# Designing a minibinder against Ancylobacter carbonic anhydrase

The target is carbonic anhydrase from Ancylobacter: MKDLAAGNARHVRGVQTCTDFLANRAALAKGQHPVAIVLACADSRVAPEYVFDQAPGRLFIVRVAGNFVDEEGLASMEYAVEHLGVPVIFVLGHSNCGALTAAVAVEQKHEPLPGHLPALVEHLSAPVRTALAANPADPLAAAIRQNVVYSMDRLAKERSLVSSAIAEGKVRIAGGVYDLVTGDVAFMGS

The starting design is a 66-residue minibinder: DDDDEIVRVFFDYYKKQLPDLKSVELESDDGYTIRLRDRNGKLILVFYYETKEELDASLARLRAAQ

Backbone model:
């Protein structure tokens, strides 16, 4: 956890310390030893290695638009916990998330969505409804935060190899929201 | 750069998206930890900095974004 916070503070300053990616390729080809799993949005502005100033091999990244848990994402995280021994899962939301924007619009206005977007935002419907039920002044910001909390809660409580590892004290779970304007990650208090 | 100014900058920025925000607390024992709590005392958000330089960089960005 301190490594992620320190790396983000460097990112906010515009400092990058993990820039020699090519020199380490041979060692990385032999194995990986990530210090954290990051569940993040696929948003092109959110690059976890830059956000946390971490070199290749340090983060096991699971990405999907809206940073939600699905079966494939859960399987990826189970792999990292069981086979790579990764001790931390960090759920990373971000400000102005397009997927959460769409999910809020669906919930408030029943907006129709094309293609497979209805299936995508369905994964977000529960945390969005919870956030909106509180009648928040900023519905999107509330939904983004609630989605992080909801995902952390699901990973900790729904039966899986991840929840077992958390219950055994082998894995810690944390979460936060990346501010696209300031570069800060605000960590969830729980 | 006194503690009250740090607290005010974080409060002013985050109050807009967190209307239930009641307090901002700065702890500076081992690095800098800033804790945001609601009216029930529940911890909402936390920020961590190892040095004053890191905290000052964040403050500058928060001021500029307002």
């Amino acid at each position: 956890m301190k490594d992620l916070a320190a790396g983000n503070a460097r990112h906010v300053r515009g400092v990058q310390t993990c820039t020699d990616f090519l020199a380490n390729r041979a060692a990385l080809a032999k194995g990986q030893h990530p210090v954290a799993i990051v569940l993040a949005c696929a948003d092109s502005r959110v690059a976890p290695e830059y956000v946390f100033d971490q070199a290749p091999g340090r983060l096991f990244i699971v990405r999907v638009a809206g940073n939600f848990v699905d079966e494939e994402g859960l399987a990826s995280m189970e792999y990292a916990v069981e086979h790579l021994g990764v001790p931390v899962i960090f759920v990373l939301g971000h400000s102005n998330c397009g997927a959460l924007t769409a999910a809020v619009a669906v919930e408030q206005k029943h907006e129709p969505l094309p293609g497979h977007l209805p299936a995508l935002v369905e994964h977000l419907s529960a945390p969005v409804r919870t956030a909106l039920a509180a009648n928040p002044a900023d519905p999107l910001a509330a939904a983004i935060r609630q989605n992080v909390v909801y995902s952390m809660d699901r990973l900790a409580k729904e039966r899986s190899l991840v929840s077992s590892a958390i219950a055994e004290g082998k894995v810690r779970i944390a979460g936060g929201v990346y501010d696209l304007v300031t570069g800060d990650v605000a960590f969830m208090g729980s | 750069d006194d503690d009250d100014e740090i607290v005010r900058v974080f409060f002013d920025y985050y109050k807009k998206q967190l209307p239930d925000l009641k307090s901002v607390e700065l702890e500076s024992d081992d690095g800098y930890t800033i804790r945001l709590r609601d009216r029930n005392g529940k911890l909402i958000l936390v920020f961590y900095y190892e040095t004053k330089e890191e905290l000052d960089a964040s403050l500058a960005r928060l001021r500029a974004a307002q």

The site centers on a target strand running from D184 to M188, followed by G189. Target residues A5, A9, V12, R13 and R145 lie in nearby helices, V177 and D179 in a strand, and A137 and T182 in loops. The binder's third strand pairs with the target through backbone hydrogen bonds, from I44 to G189 and from V46 to F187, and its two helices and adjoining loops touch the surrounding surface.

All structures and binding effects here are computed, not measured. Each design is made from the best one so far, called the reference, and compared with it.

## Design 1: Y49->Q and A57->G

As a result of Y49->Q and A57->G, predicted affinity falls sharply. In the reference, Y49 on the binder's third strand hydrogen-bonds to target D184, while A57 in its second helix rests against target R13. The variant cannot be placed reliably on the target. Glutamine has a shorter reach than tyrosine, and glycine removes a methyl group and tends to loosen helices, so either could be responsible.

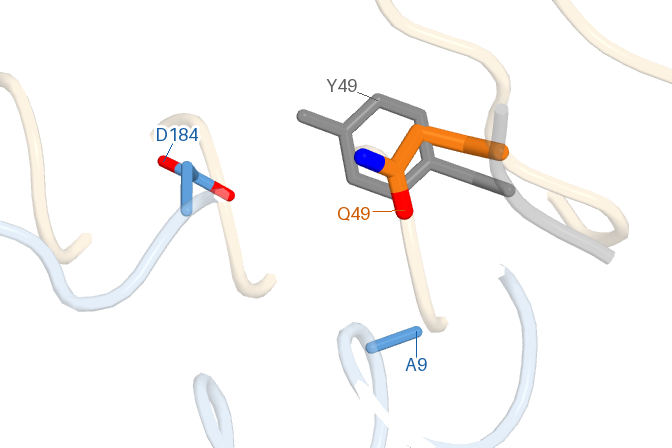
Y49->Q beside target A9 and D184, with the old side chain in gray, the new one in orange and target residues in blue. Throughout, dashed lines are the polar contacts of just the one model drawn; the text goes by what most predictions agree on, which may be fewer bonds.

## Design 2: P19->L and F47->L

Let's talk about P19->L with F47->L. The pair is predicted to hurt binding badly. Binder P19 sits in a loop against target A137, and F47 lies across target D184, V185 and A186. No dependable binding mode emerges after the change. Leucine lacks both the rigidity of proline and the broad face of phenylalanine, but we cannot separate the two effects.

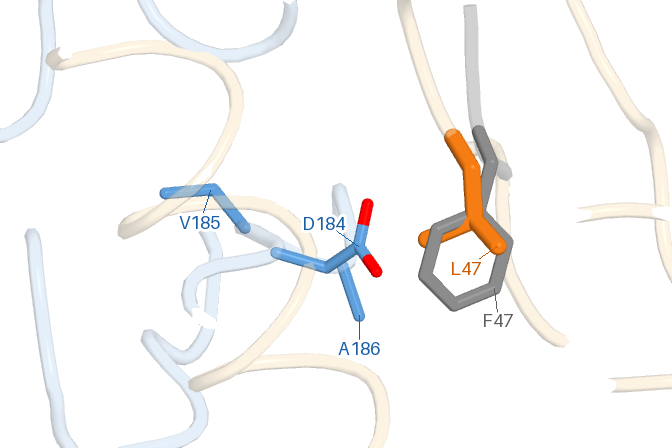
F47->L laid onto the reference pose, with target D184, V185 and A186.

## Design 3: L43->H

Per the model, L43->H probably lowers affinity. L43, in the loop before the binder's third strand, touches target G189. With histidine, the position of the binder becomes uncertain. Glycine has no side chain, so a polar ring may find little there to repay the cost of shedding water.

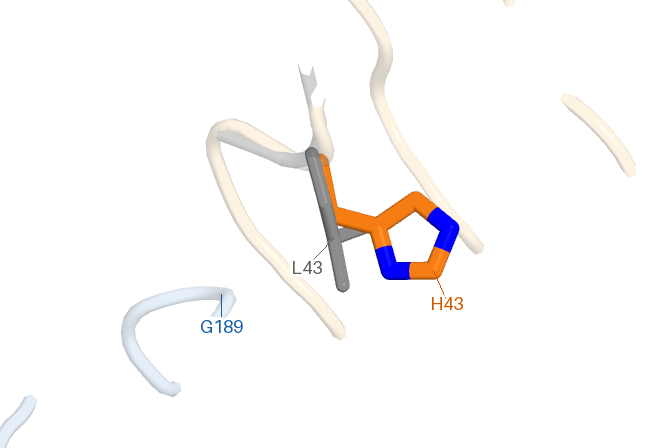
L43->H next to target G189.

## Design 4: Q17->R

The computed verdict on Q17->R is strongly detrimental. Binder loop residue Q17 hydrogen-bonds to target R145, and the variant has no trustworthy bound structure. A likely reason is that glutamine can accept a hydrogen bond from arginine, whereas a second arginine cannot and brings a repelling charge.

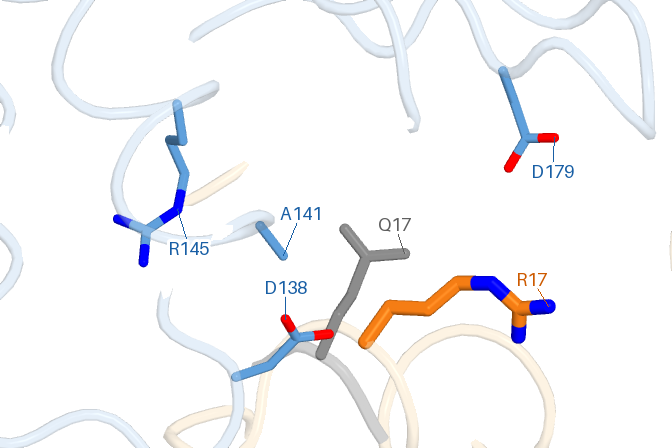
Q17->R with target D138, A141, R145 and D179.

## Design 5: Y49->L and E54->P

Together, Y49->L and E54->P greatly weaken predicted binding. In the reference, Y49 bonds to target D184, and E54 in the second helix contacts target A9 and R13. The variant's docking is unresolved. Leucine cannot make that hydrogen bond, and proline may distort the helix, so both are plausible causes.

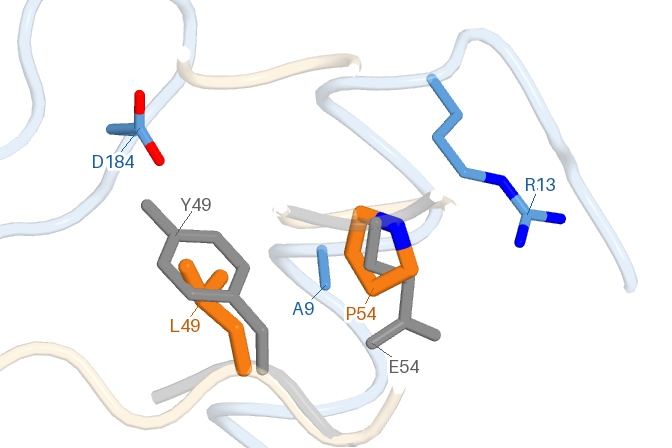
Y49->L and E54->P laid onto the reference pose, with target A9, R13 and D184.

## Design 6: R61->K

As a result of R61->K, predicted affinity increases. R61, in the binder's second helix, touches target V12 and T182 and hydrogen-bonds to the V12 backbone. Lysine keeps only the T182 contact, so the contacts do not explain the gain. Perhaps its slimmer tip fits more easily while preserving the positive charge. This design becomes the reference.

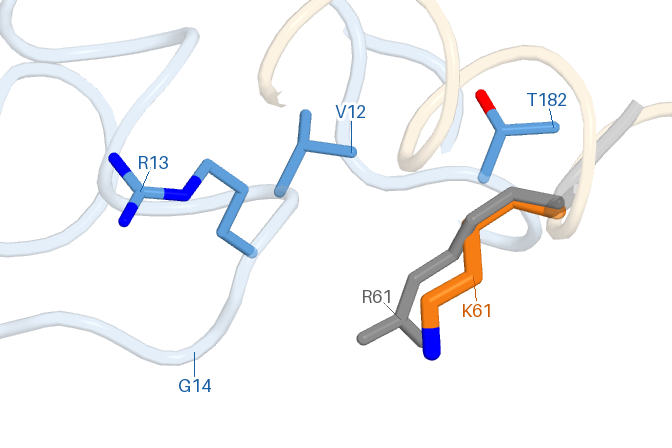
R61->K with target V12, R13, G14 and T182.

## Design 7: L45->Q

Let's talk about L45->Q. It is expected to hurt binding severely. L45 projects from the binder's third strand onto target A186, between the residues that make the backbone hydrogen bonds. With glutamine, the model finds no convincing complex. The amide is probably a poor match for this nonpolar spot.

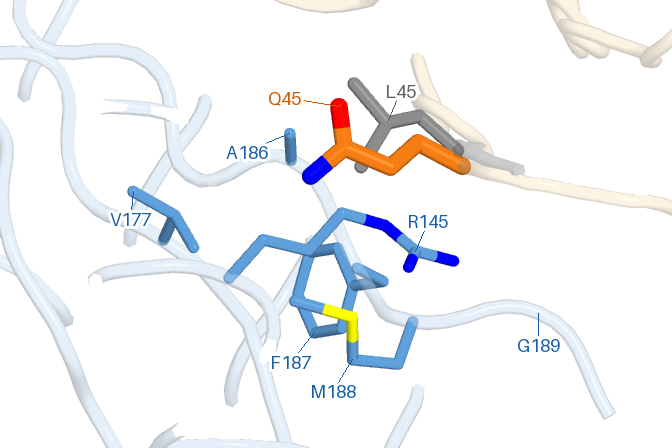
L45->Q with target R145, V177, A186, F187, M188 and G189.

## Design 8: K61->Y

Per the model, K61->Y probably lowers affinity by a wide margin. The reference lysine lies against target T182, but the tyrosine variant settles into no reliable arrangement. Arginine and lysine are both flexible and positive, so a stiff, neutral ring may suit this position poorly in shape, charge or both.

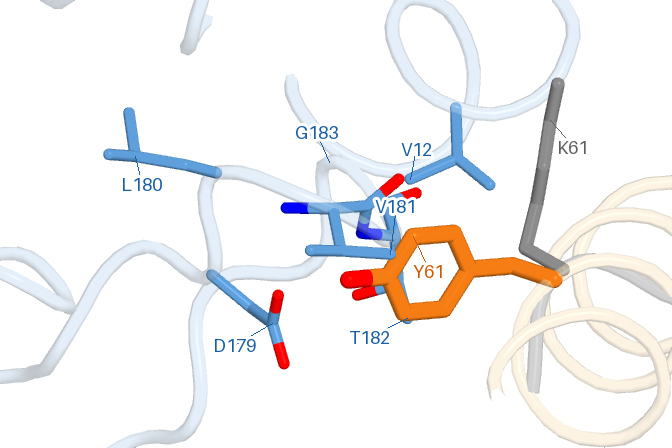
K61->Y laid onto the reference pose, with target V12, D179 and T182 among the surrounding residues.

## Design 9: L18->Y and S58->L

For L18->Y with S58->L, the computed verdict is highly detrimental. Binder loop residue L18 leans on target R145, and S58 in the second helix hydrogen-bonds to target D184. The variant's placement is unclear. Both mutations add bulk, and leucine also removes the hydroxyl that serves D184, though neither is tested alone.

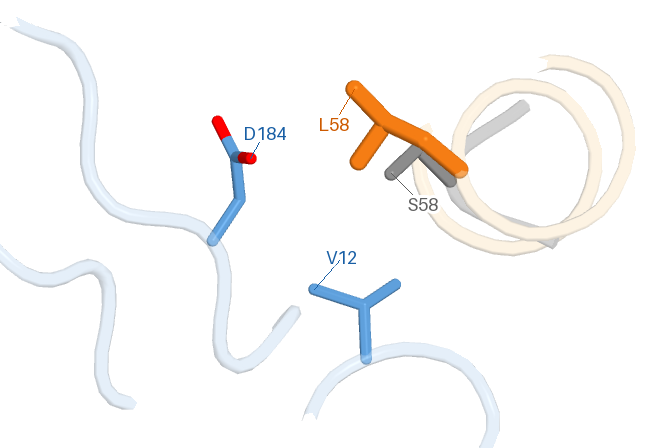
S58->L with target V12 and D184.

## Design 10: I44->R

I44->R weakens predicted binding. The backbone hydrogen bond from this binder strand position to target G189 survives, but the new side chain puts a positive charge close to target R145. Repulsion is the likely cost, echoing Q17->R.

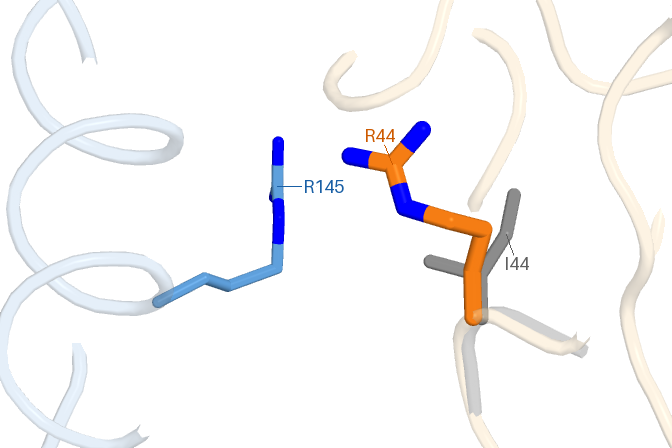
I44->R near target R145.

## Design 11: P19->F

As a result of P19->F, predicted affinity drops steeply. Proline touches target A137, while the phenylalanine variant gives no credible bound structure. Both replacements tried here are larger and free the backbone, which suggests that the binder loop depends on proline's compactness or rigidity.

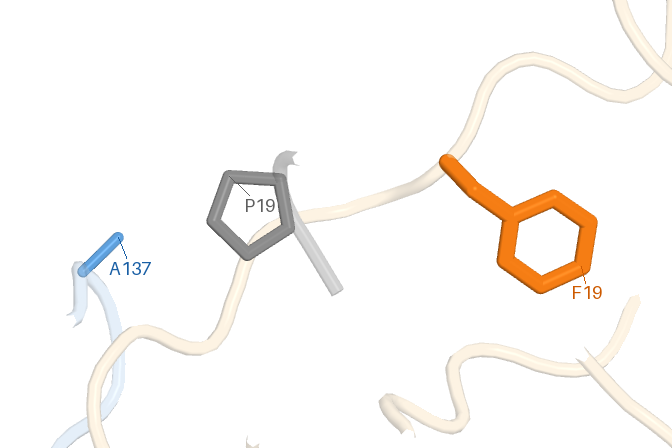
P19->F laid onto the reference pose, with target A137.

## Design 12: D30->P and L45->S

Let's talk about D30->P with L45->S. In the prediction, they do great harm to binding. Binder loop residue D30 has no consistent target contact, whereas L45 covers target A186. The variant cannot be positioned with any certainty. A small, polar serine would leave that patch poorly covered, consistent with L45->Q, although proline might also disturb the binder's fold.

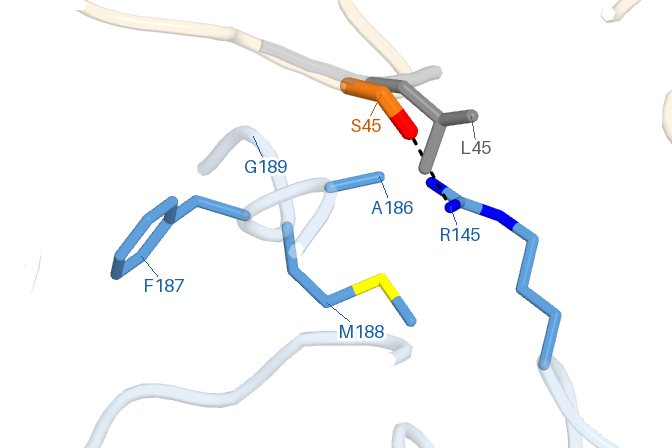
L45->S with target R145, A186, F187, M188 and G189.

## Design 13: Y14->I

Per the model, Y14->I probably reduces affinity substantially. Y14, in the binder's first helix, only grazes target D179, yet the isoleucine variant has no well-defined binding mode. So light a contact does not account for the loss. The tyrosine may instead support the binder's own structure.

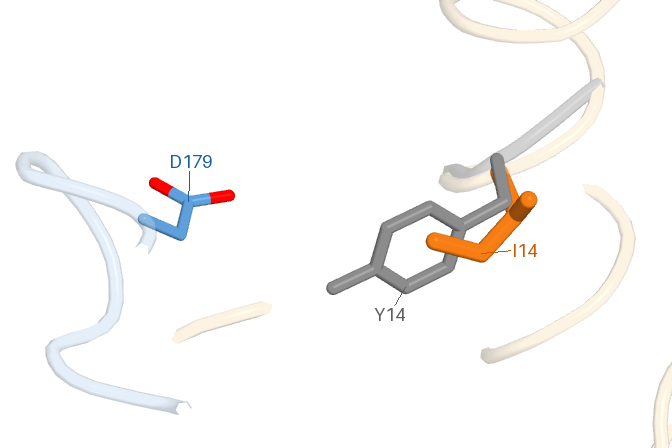
Y14->I laid onto the reference pose, with target D179.

## Design 14: L45->Y

The computed verdict on L45->Y is strongly beneficial. Where binder L45 contacts only target A186, tyrosine also reaches R145, V177 and M188. Neighboring binder residue I44 gains a backbone hydrogen bond to R145 as well. The ring appears to fill a broad, largely nonpolar patch that leucine only partly covers and that glutamine and serine would match poorly. This design becomes the reference.

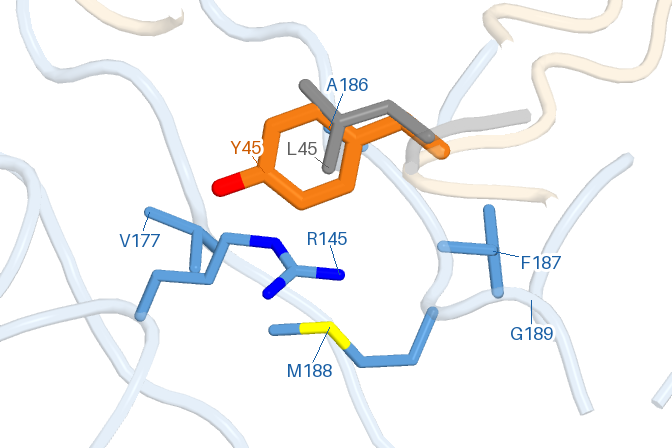
L45->Y with target R145, V177, A186, F187, M188 and G189.

## Design 15: L43->V and Y49->K

Together, L43->V and Y49->K strengthen predicted binding. Valine keeps the binder's contact with target G189, and lysine replaces the tyrosine hydrogen bond to target D184 with a salt bridge. Meanwhile, binder E54 loses its packing and salt bridge with target R13. The new charge pair is an appealing explanation, since the glutamine and leucine tried at position 49 could not form it, but neither mutation is isolated. Both are carried forward.

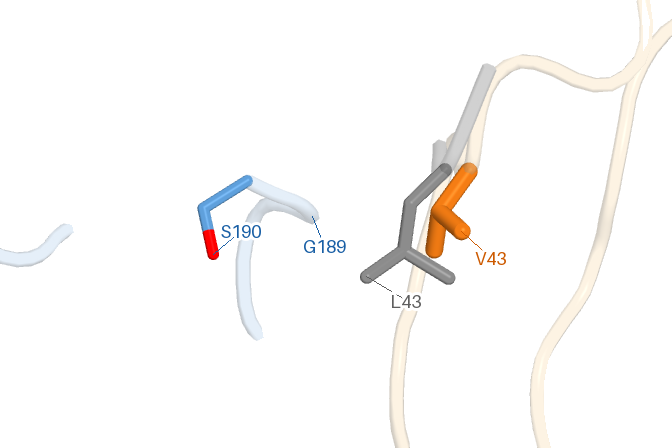
L43->V with target G189 and S190.

## The resulting binder

Design 15 is the best overall, carrying L43->V, L45->Y, Y49->K and R61->K. It is predicted to bind far better than the start, and its interface is modelled with confidence.

Its sequence is: DDDDEIVRVFFDYYKKQLPDLKSVELESDDGYTIRLRDRNGKVIYVFYKETKEELDASLAKLRAAQ

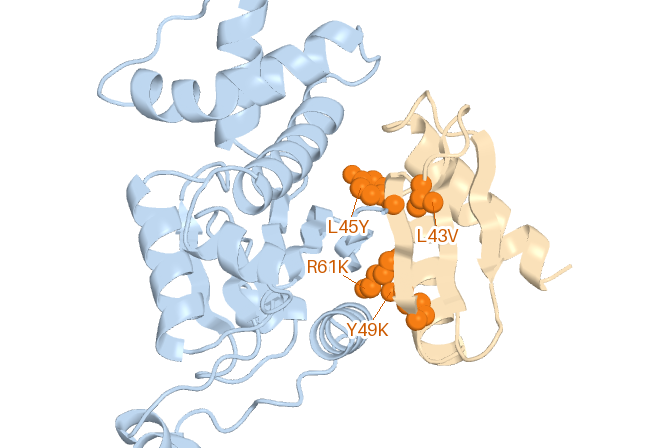
The final complex, with the target in pale blue, the binder in pale orange and the side chains that differ from the start as orange spheres.

## What this target wants from a binder

The predictions favor a binder strand whose positions 44 and 46 pair with the backbone of target G189 and F187. The clearest side-chain preference is for a large aromatic at binder position 45, where tyrosine spans target R145, V177, A186 and M188. Binder F47 and Y48 extend the aromatic cover to target V185, F187 and A5, and a compact nonpolar residue at position 43 suits target G189.

Around this core, the favored design offers polar partners to the target's charges: K49 and S58 for target D184, Y13 for target D179, and E53 for target R13. Lysine is preferred at binder position 61, against target T182, and the predictions support retaining binder Y14, Q17 and P19.

They disfavor arginine at binder positions 17 and 44, near target R145, as well as smaller polar side chains at 45, histidine at 43 and bulky rings at 19 or 61. Glycine or proline in the second helix and leucine at 47, 49 or 58 also look risky, though that evidence comes only from paired mutations.